Variants of a minibinder against an AraC family transcriptional regulator

Our target is an AraC family transcriptional regulator, or possibly one domain of it, with this sequence: MAYKLKEVTMRTNNSNEGIKMISEMWEDIASGKLPLLFDSEHIFQQGISPISKYSNYSSDENGDYDLTMMSVSADFFQEMDIKVSKGLYKKYDEKDENGEIGACTRKAWEKVWHEQKIGDIKRTFTEDYESTVPGKYTKDGKPHCYLYIAIK

The minibinder started from this sequence: SIRKEAIRIKDEALKRYREVFDGADNKELLMDGTNLLKMLVSAYADASGEPTEENLKIAKEYARAFYKALDKLVEAAKQ

Folding the sequences together gives this model.
């Protein structure tokens, strides 16, 4: 985690209860109870991006995993792009359309799961990363989700 | 101040989210709601950290879209 600045980790899964735990963690981030992106005075640290890391899988996406919410510097993305160019990761990029907010994240994961199902990719289930980016910071002005999926 | 207003807008949006999702147990609804929260956090981080009129305007636009998206998720869950 060469460029990790702050992190919070939980053990969860994709059951109803597991997803509820994830939702509650994001509520705590939003409120400032977990000061991942904000200090106790709600001041944003410039140059910092939130990343979701999925790791320590007991099996596949249907088992238990660690979810780490972390703040990273821009160097993280440069490092990940190198790993993509080496074939260690596949990068997915999906965008929200016409007034949608957050739908890109579901679209990105659905694409991963579809490609996995039809054999277009073979996942290692080691470490996978998710970045959500509002339209202010994107070329097309639309919100994007970027996934970096570890492959063999 | 601009920062206070941005925080108030975020806190109001979060309060609305919590009211909708209190007691929610539909997995797909919770997943979509969580993705909406991720964007809320990202959109309002700028307005609270760099409190400019432009960032506040962006935050207000996201609040309107957030409420609309939240209503759409609730309607979809009824089907």

The complexes I describe were all modeled, so structures and binding outcomes alike are predictions, not measurements.

The first trial combined the binder mutations M39F and V41T, and the predicted outcome was little change in binding. Both sat in helix 2. F39 kept the methionine's contacts with target I101, T132 and P143 and spread onto G102, C104, V133 and P134. T41, shaped much like valine, still met target W26, I29 and A30. Wider contact brought no clear advantage, and the starting design stayed.

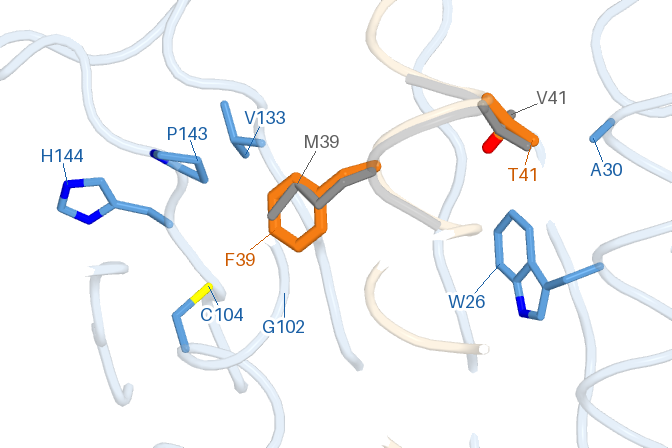
M39F and V41T near target W26, A30, C104 and P143, with old side chains in gray, new ones in orange and target residues in blue. Each close-up shows one of several predicted models, with close polar atoms joined by dashes; the discussion ignores those that don't recur across predictions.

In the D32E variant, modeled binding was about as strong as in the starting design. Either acid at this helix 2 position formed a salt bridge with target R106, which suggests that the pairing could accommodate a longer side chain. D32 was retained.

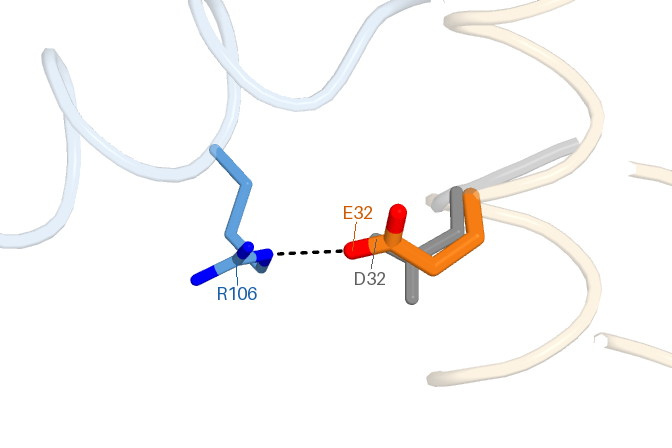
D32E beside target R106.

With K38I and V41F, the binder was expected to bind far less tightly. In helix 2, K38 had lain against target W26 and T132 and formed a salt bridge with E130, whereas isoleucine kept only W26. The bulkier F41 exchanged target A30 for L37. Losing the charge pair may have been costly, but the ring could also have disturbed the fit, and both mutations were dropped.

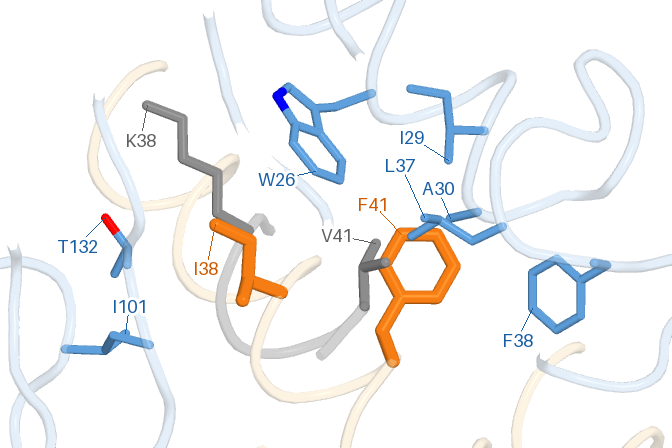
K38I and V41F among target W26, I29, A30, L37 and T132.

With K27S and V41M, again in helix 2, the binder appeared in the model to bind less tightly. S27 replaced the lysine's hydrogen bond to the backbone of target N14 with one to N16. M41 kept the valine's partners and reached target F38, but binder T34, L36 and M39 lost some of their packing. Perhaps the longer side chain nudged the helix, though this pair could not establish that. Neither mutation was kept.

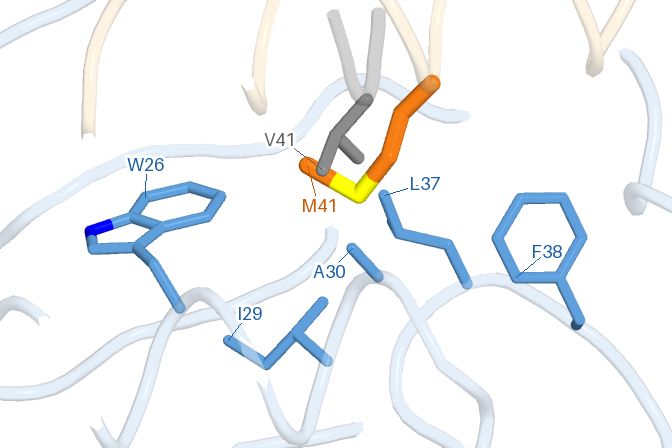
V41M with target W26, I29, A30 and F38.

For A45F, the computed outcome was essentially unchanged binding. This helix 2 alanine already touched target F38 and F44, and phenylalanine added target L37. The hydrophobic patch seemed to accept a ring without rewarding it, so alanine remained.

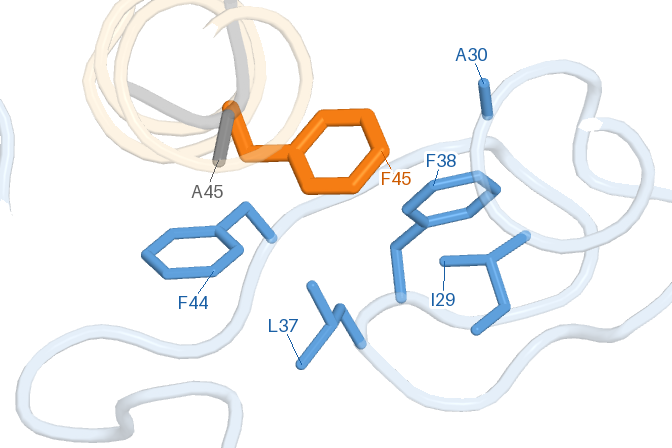
A45F beside target L37, F38 and F44.

In the variant with R18K and I58Y, predicted affinity was about level with the starting design. In helix 1, K18 still touched target E27 but lacked the arginine's salt bridge. In helix 3, Y58 rested against target K136 as isoleucine had, while binder N35 gained a hydrogen bond to the backbone of target G102. These effects may have been small or may have cancelled, and the pair was set aside.

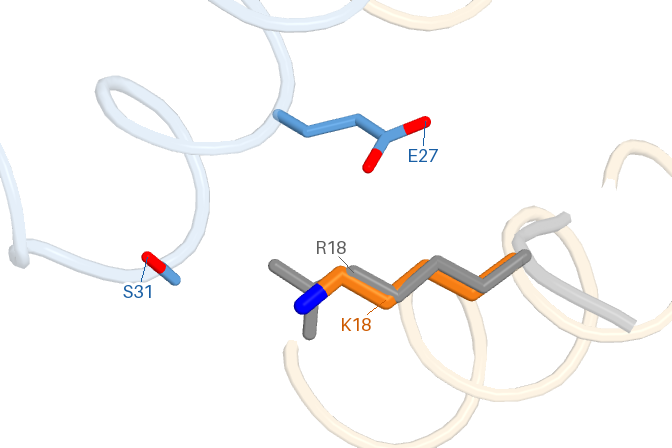
R18K near target E27 and S31.

With K27D, the binder was expected to bind about as tightly as before. Aspartate gave up the hydrogen bond to target N14, made one to N16 and stayed against I19. Nearby, binder D25 gained a salt bridge with target K20. A positive charge at binder position 27 therefore looked dispensable, although the lysine stayed.

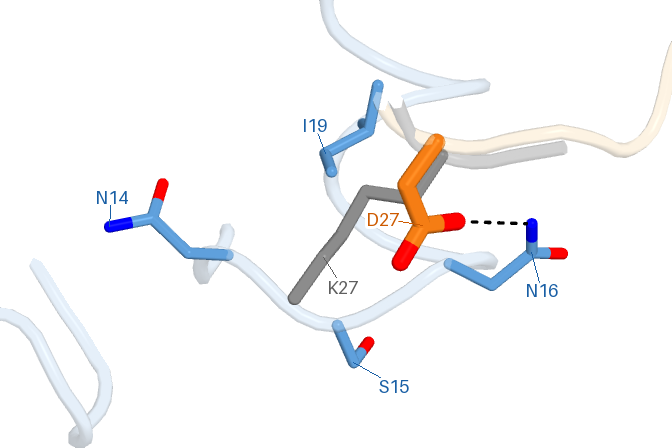
K27D among target N14, S15, N16 and I19.

With K27P and G49Y, the modeled binder appeared to hold on about equally well. Early in helix 2, P27 retained only the contact with target N16. At the far end, Y49 settled against target F44, which glycine had only grazed. Proline is often tolerated in a helix's first turn, which may explain its acceptance here. The starting design remained the best design so far.

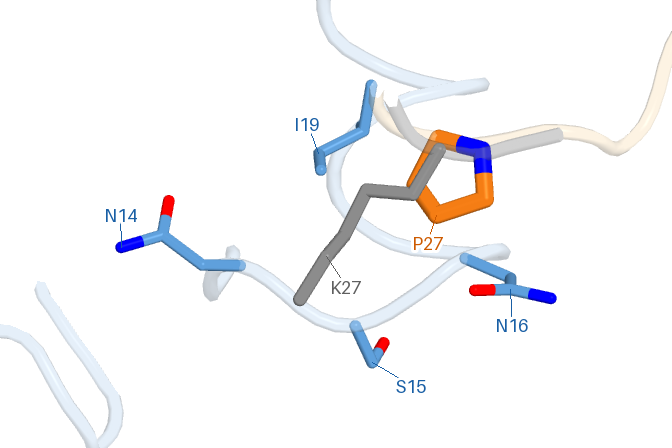
K27P near target N14, N16 and I19.

The predicted outcome of Y17R with E28A was an improvement in binding. In helix 1, R17 preserved the tyrosine's hydrogen bond to target S23 and turned simple packing against E27 into a salt bridge. Binder F21 gained contacts with target K20 and S23, although binder K10 lost its hydrogen bond to target A30. Position 28, in helix 2, only brushed target R106 before and after. Matching an acid with arginine is the likeliest explanation, but neither mutation was tested alone. Both were carried forward.

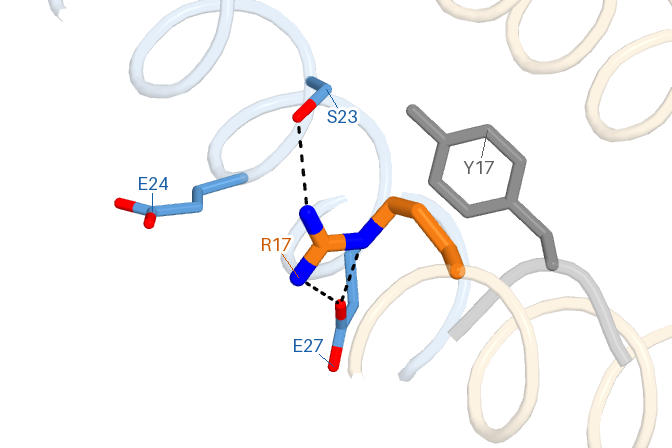
Y17R facing target S23, E24 and E27.

In the variant adding L36A and S48M, computed binding was stronger than in the best design so far. Both lay in helix 2. Alanine surrendered most of the leucine's contact with target I101 and G102, while methionine reached target F38, where serine had had no lasting partner. Binder A28 and D32 also came to rest against target R106. Covering an aromatic surface may have helped, as may trimming the leucine, and the pair was kept.

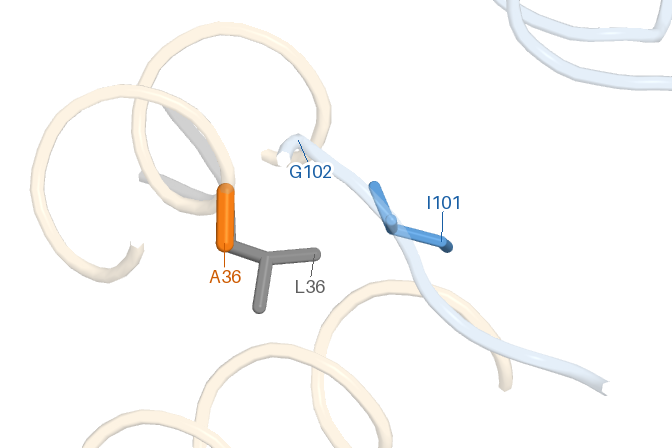
L36A next to target I101 and G102.

With K10W and Y62L, the binder was expected to bind less tightly. In helix 1, W10 kept target A30 and added E27. In helix 3, Y62 had covered target I101 and P134 and hydrogen bonded to the backbone of G135, but leucine held only P134. I would suspect the reduced hold on this target loop, though tryptophan may have contributed. Neither mutation went forward.

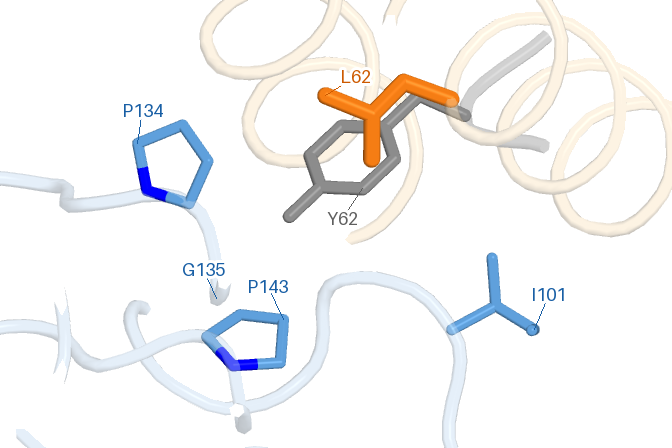
Y62L beside target I101, P134 and G135.

With F21I and Y62F, the binder appeared, by prediction, to bind far less tightly. F21, in helix 1, had touched target S23 and made a backbone hydrogen bond to K20. Isoleucine removed that ring, and phenylalanine at binder position 62 lacked the hydroxyl that had bonded to target G135. The variant could not be placed reliably on the target, so its contacts were unknown, and it was discarded.

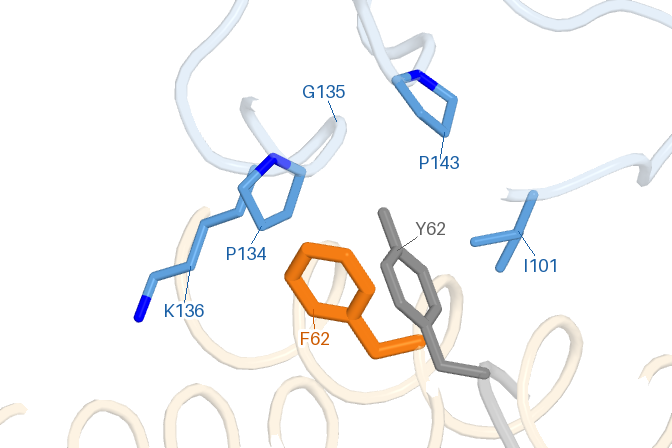
Y62F laid onto the earlier design's pose, near target I101, P134 and G135.

The computed outcome of M31Y with N55Q was a large loss of binding. In helix 2, M31 had nestled among target I19, R106 and W113, and in helix 3, N55 had hydrogen bonded to target K136. A rigid ring might not fit where flexible methionine did, and glutamine might overreach its partner. Without a dependable structure these remained guesses, and both original residues stayed.

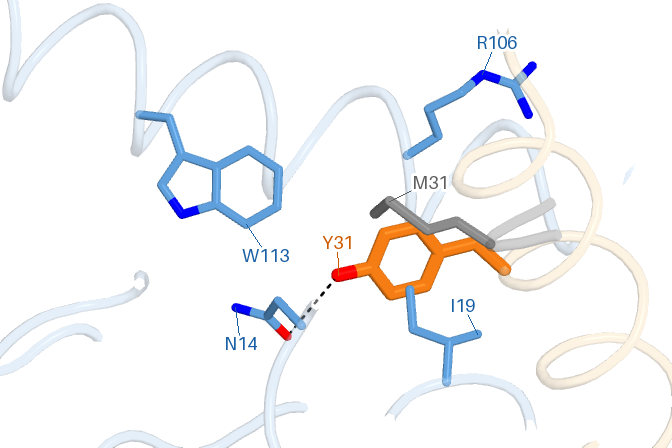
M31Y among target I19, R106 and W113.

In the variant with K27P alone, predicted binding was about as strong as in the best design so far. Proline traded the lysine's contacts with target N14, S15 and I19 for packing against N16, and binder A45 picked up target L37. The hydrogen bond to target N14 again seemed optional, but proline was not adopted.

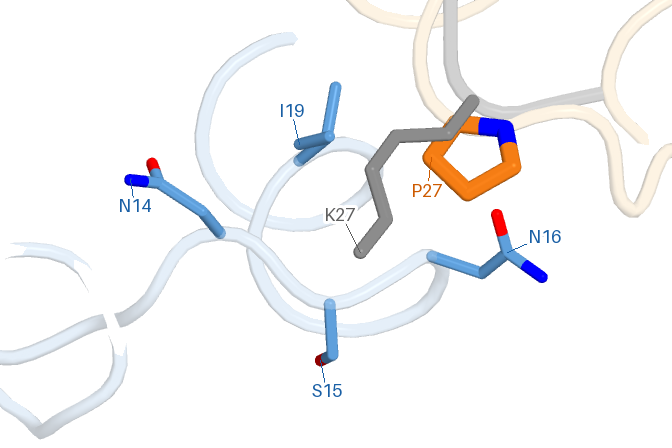
K27P with target N14, S15, N16 and I19.

With Y44F and Y62L, the binder was expected to bind much less tightly. Y44, in helix 2, had leaned on target F38, and its mutation removed only a hydroxyl. Leucine at binder position 62 again removed the group that bonded to target G135. No trustworthy arrangement emerged to explain the result, and the pair was dropped. These repeated setbacks pointed toward binder Y62, although it never changed alone.

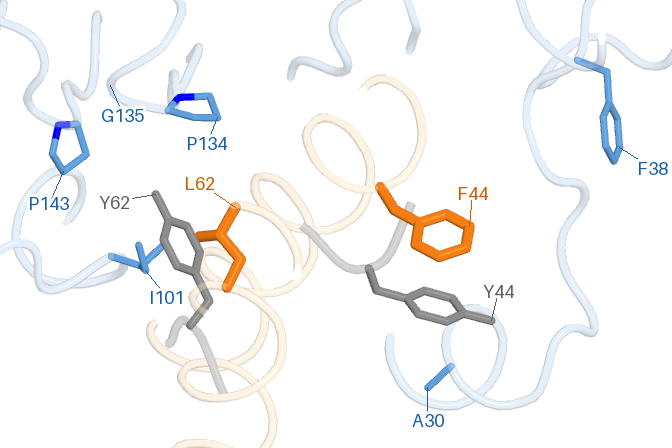
Y44F and Y62L with target F38, I101, P134 and G135.

With K38H and N55D, the modeled binder appeared to bind far more weakly. Histidine, shorter than lysine and mostly neutral, would be a poor substitute in the salt bridge from helix 2 to target E130. Aspartate in helix 3 could in principle still pair with target K136, so I would lean toward K38H as the cause. The variant's placement was too uncertain to confirm this, and neither mutation was kept.

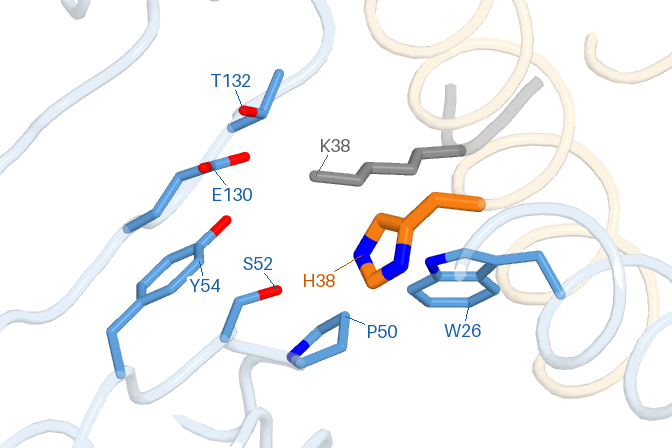
K38H near target W26, E130 and T132.

For K10M, the predicted outcome was improved binding. Methionine in helix 1 touched target A30 just as lysine had, so the local contacts did not explain the gain. Elsewhere, binder R3 met target I43, binder Y44 hydrogen bonded to target H42, and binder M48 packed against that same histidine. An uncharged side chain may have let this end of the binder settle closer. The mutation was carried forward.

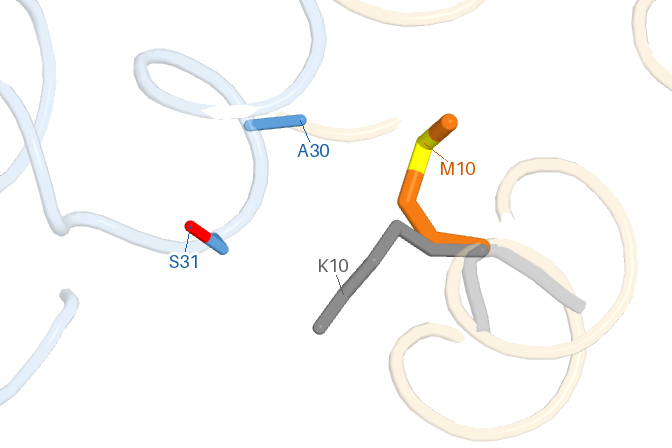
K10M beside target A30 and S31.

In the variant with A45T and K72L, modeled binding was weaker than in the best design so far. In helix 2, threonine merely skimmed target F38 and H42, whereas alanine had sat against F38 and F44. In helix 3, leucine abolished the lysine's salt bridge with target E100. Either a poorly fitting branched side chain or the missing charge could have been responsible, and both mutations were rejected.

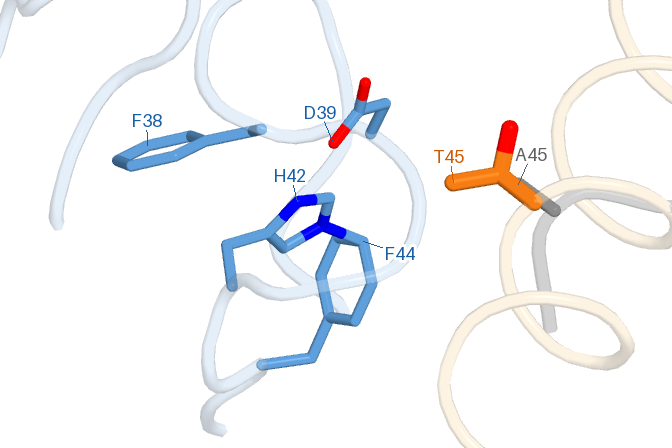
A45T near target F38, H42 and F44.

The best design overall carried K10M, Y17R, E28A, L36A and S48M. It was predicted to bind far better than the starting design, and its interface was modeled with confidence. This was its sequence: SIRKEAIRIMDEALKRRREVFDGADNKALLMDGTNALKMLVSAYADAMGEPTEENLKIAKEYARAFYKALDKLVEAAKQ

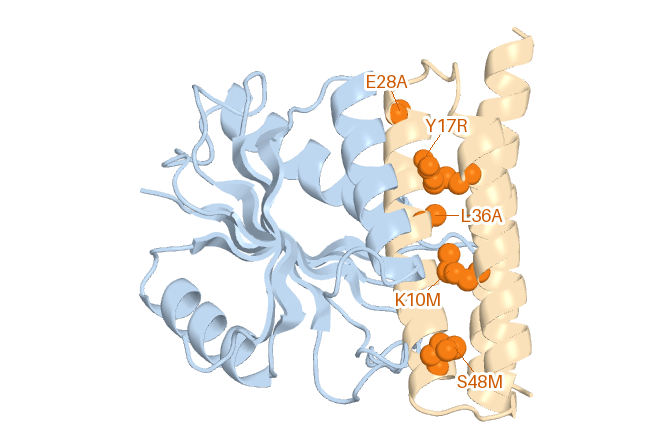
The whole final complex, with the target in pale blue, the binder in pale orange and side chains that differ from the start as orange spheres.

So what does this target want from a binder? The predictions favored a helix 2 that combined hydrophobic packing with matched charges. Flexible M31 lay against target I19 and W113, compact V41 against target W26 and A30, and A45 and M48 against target F38, with alanine sufficient at binder position 36. Binder D32, K38 and D46 paired with target R106, E130 and K136, respectively. On helix 1, the favored design had methionine at position 10 beside target A30, arginine at 17 facing target E27, and phenylalanine at 21 on target S23. On helix 3, it kept Y62 against target P134 and G135, N55 bonded to target K136, and K72 paired with target E100.

The predictions allowed latitude at binder position 27 and showed no clear reward for aromatic rings at 39, 45, 49 or 58. They argued against replacing binder K38 or Y62 and against enlarging V41, and more tentatively against a ring at 31, threonine at 45, or losing F21, N55 or K72. Each of those cautions rested on mutations made in pairs.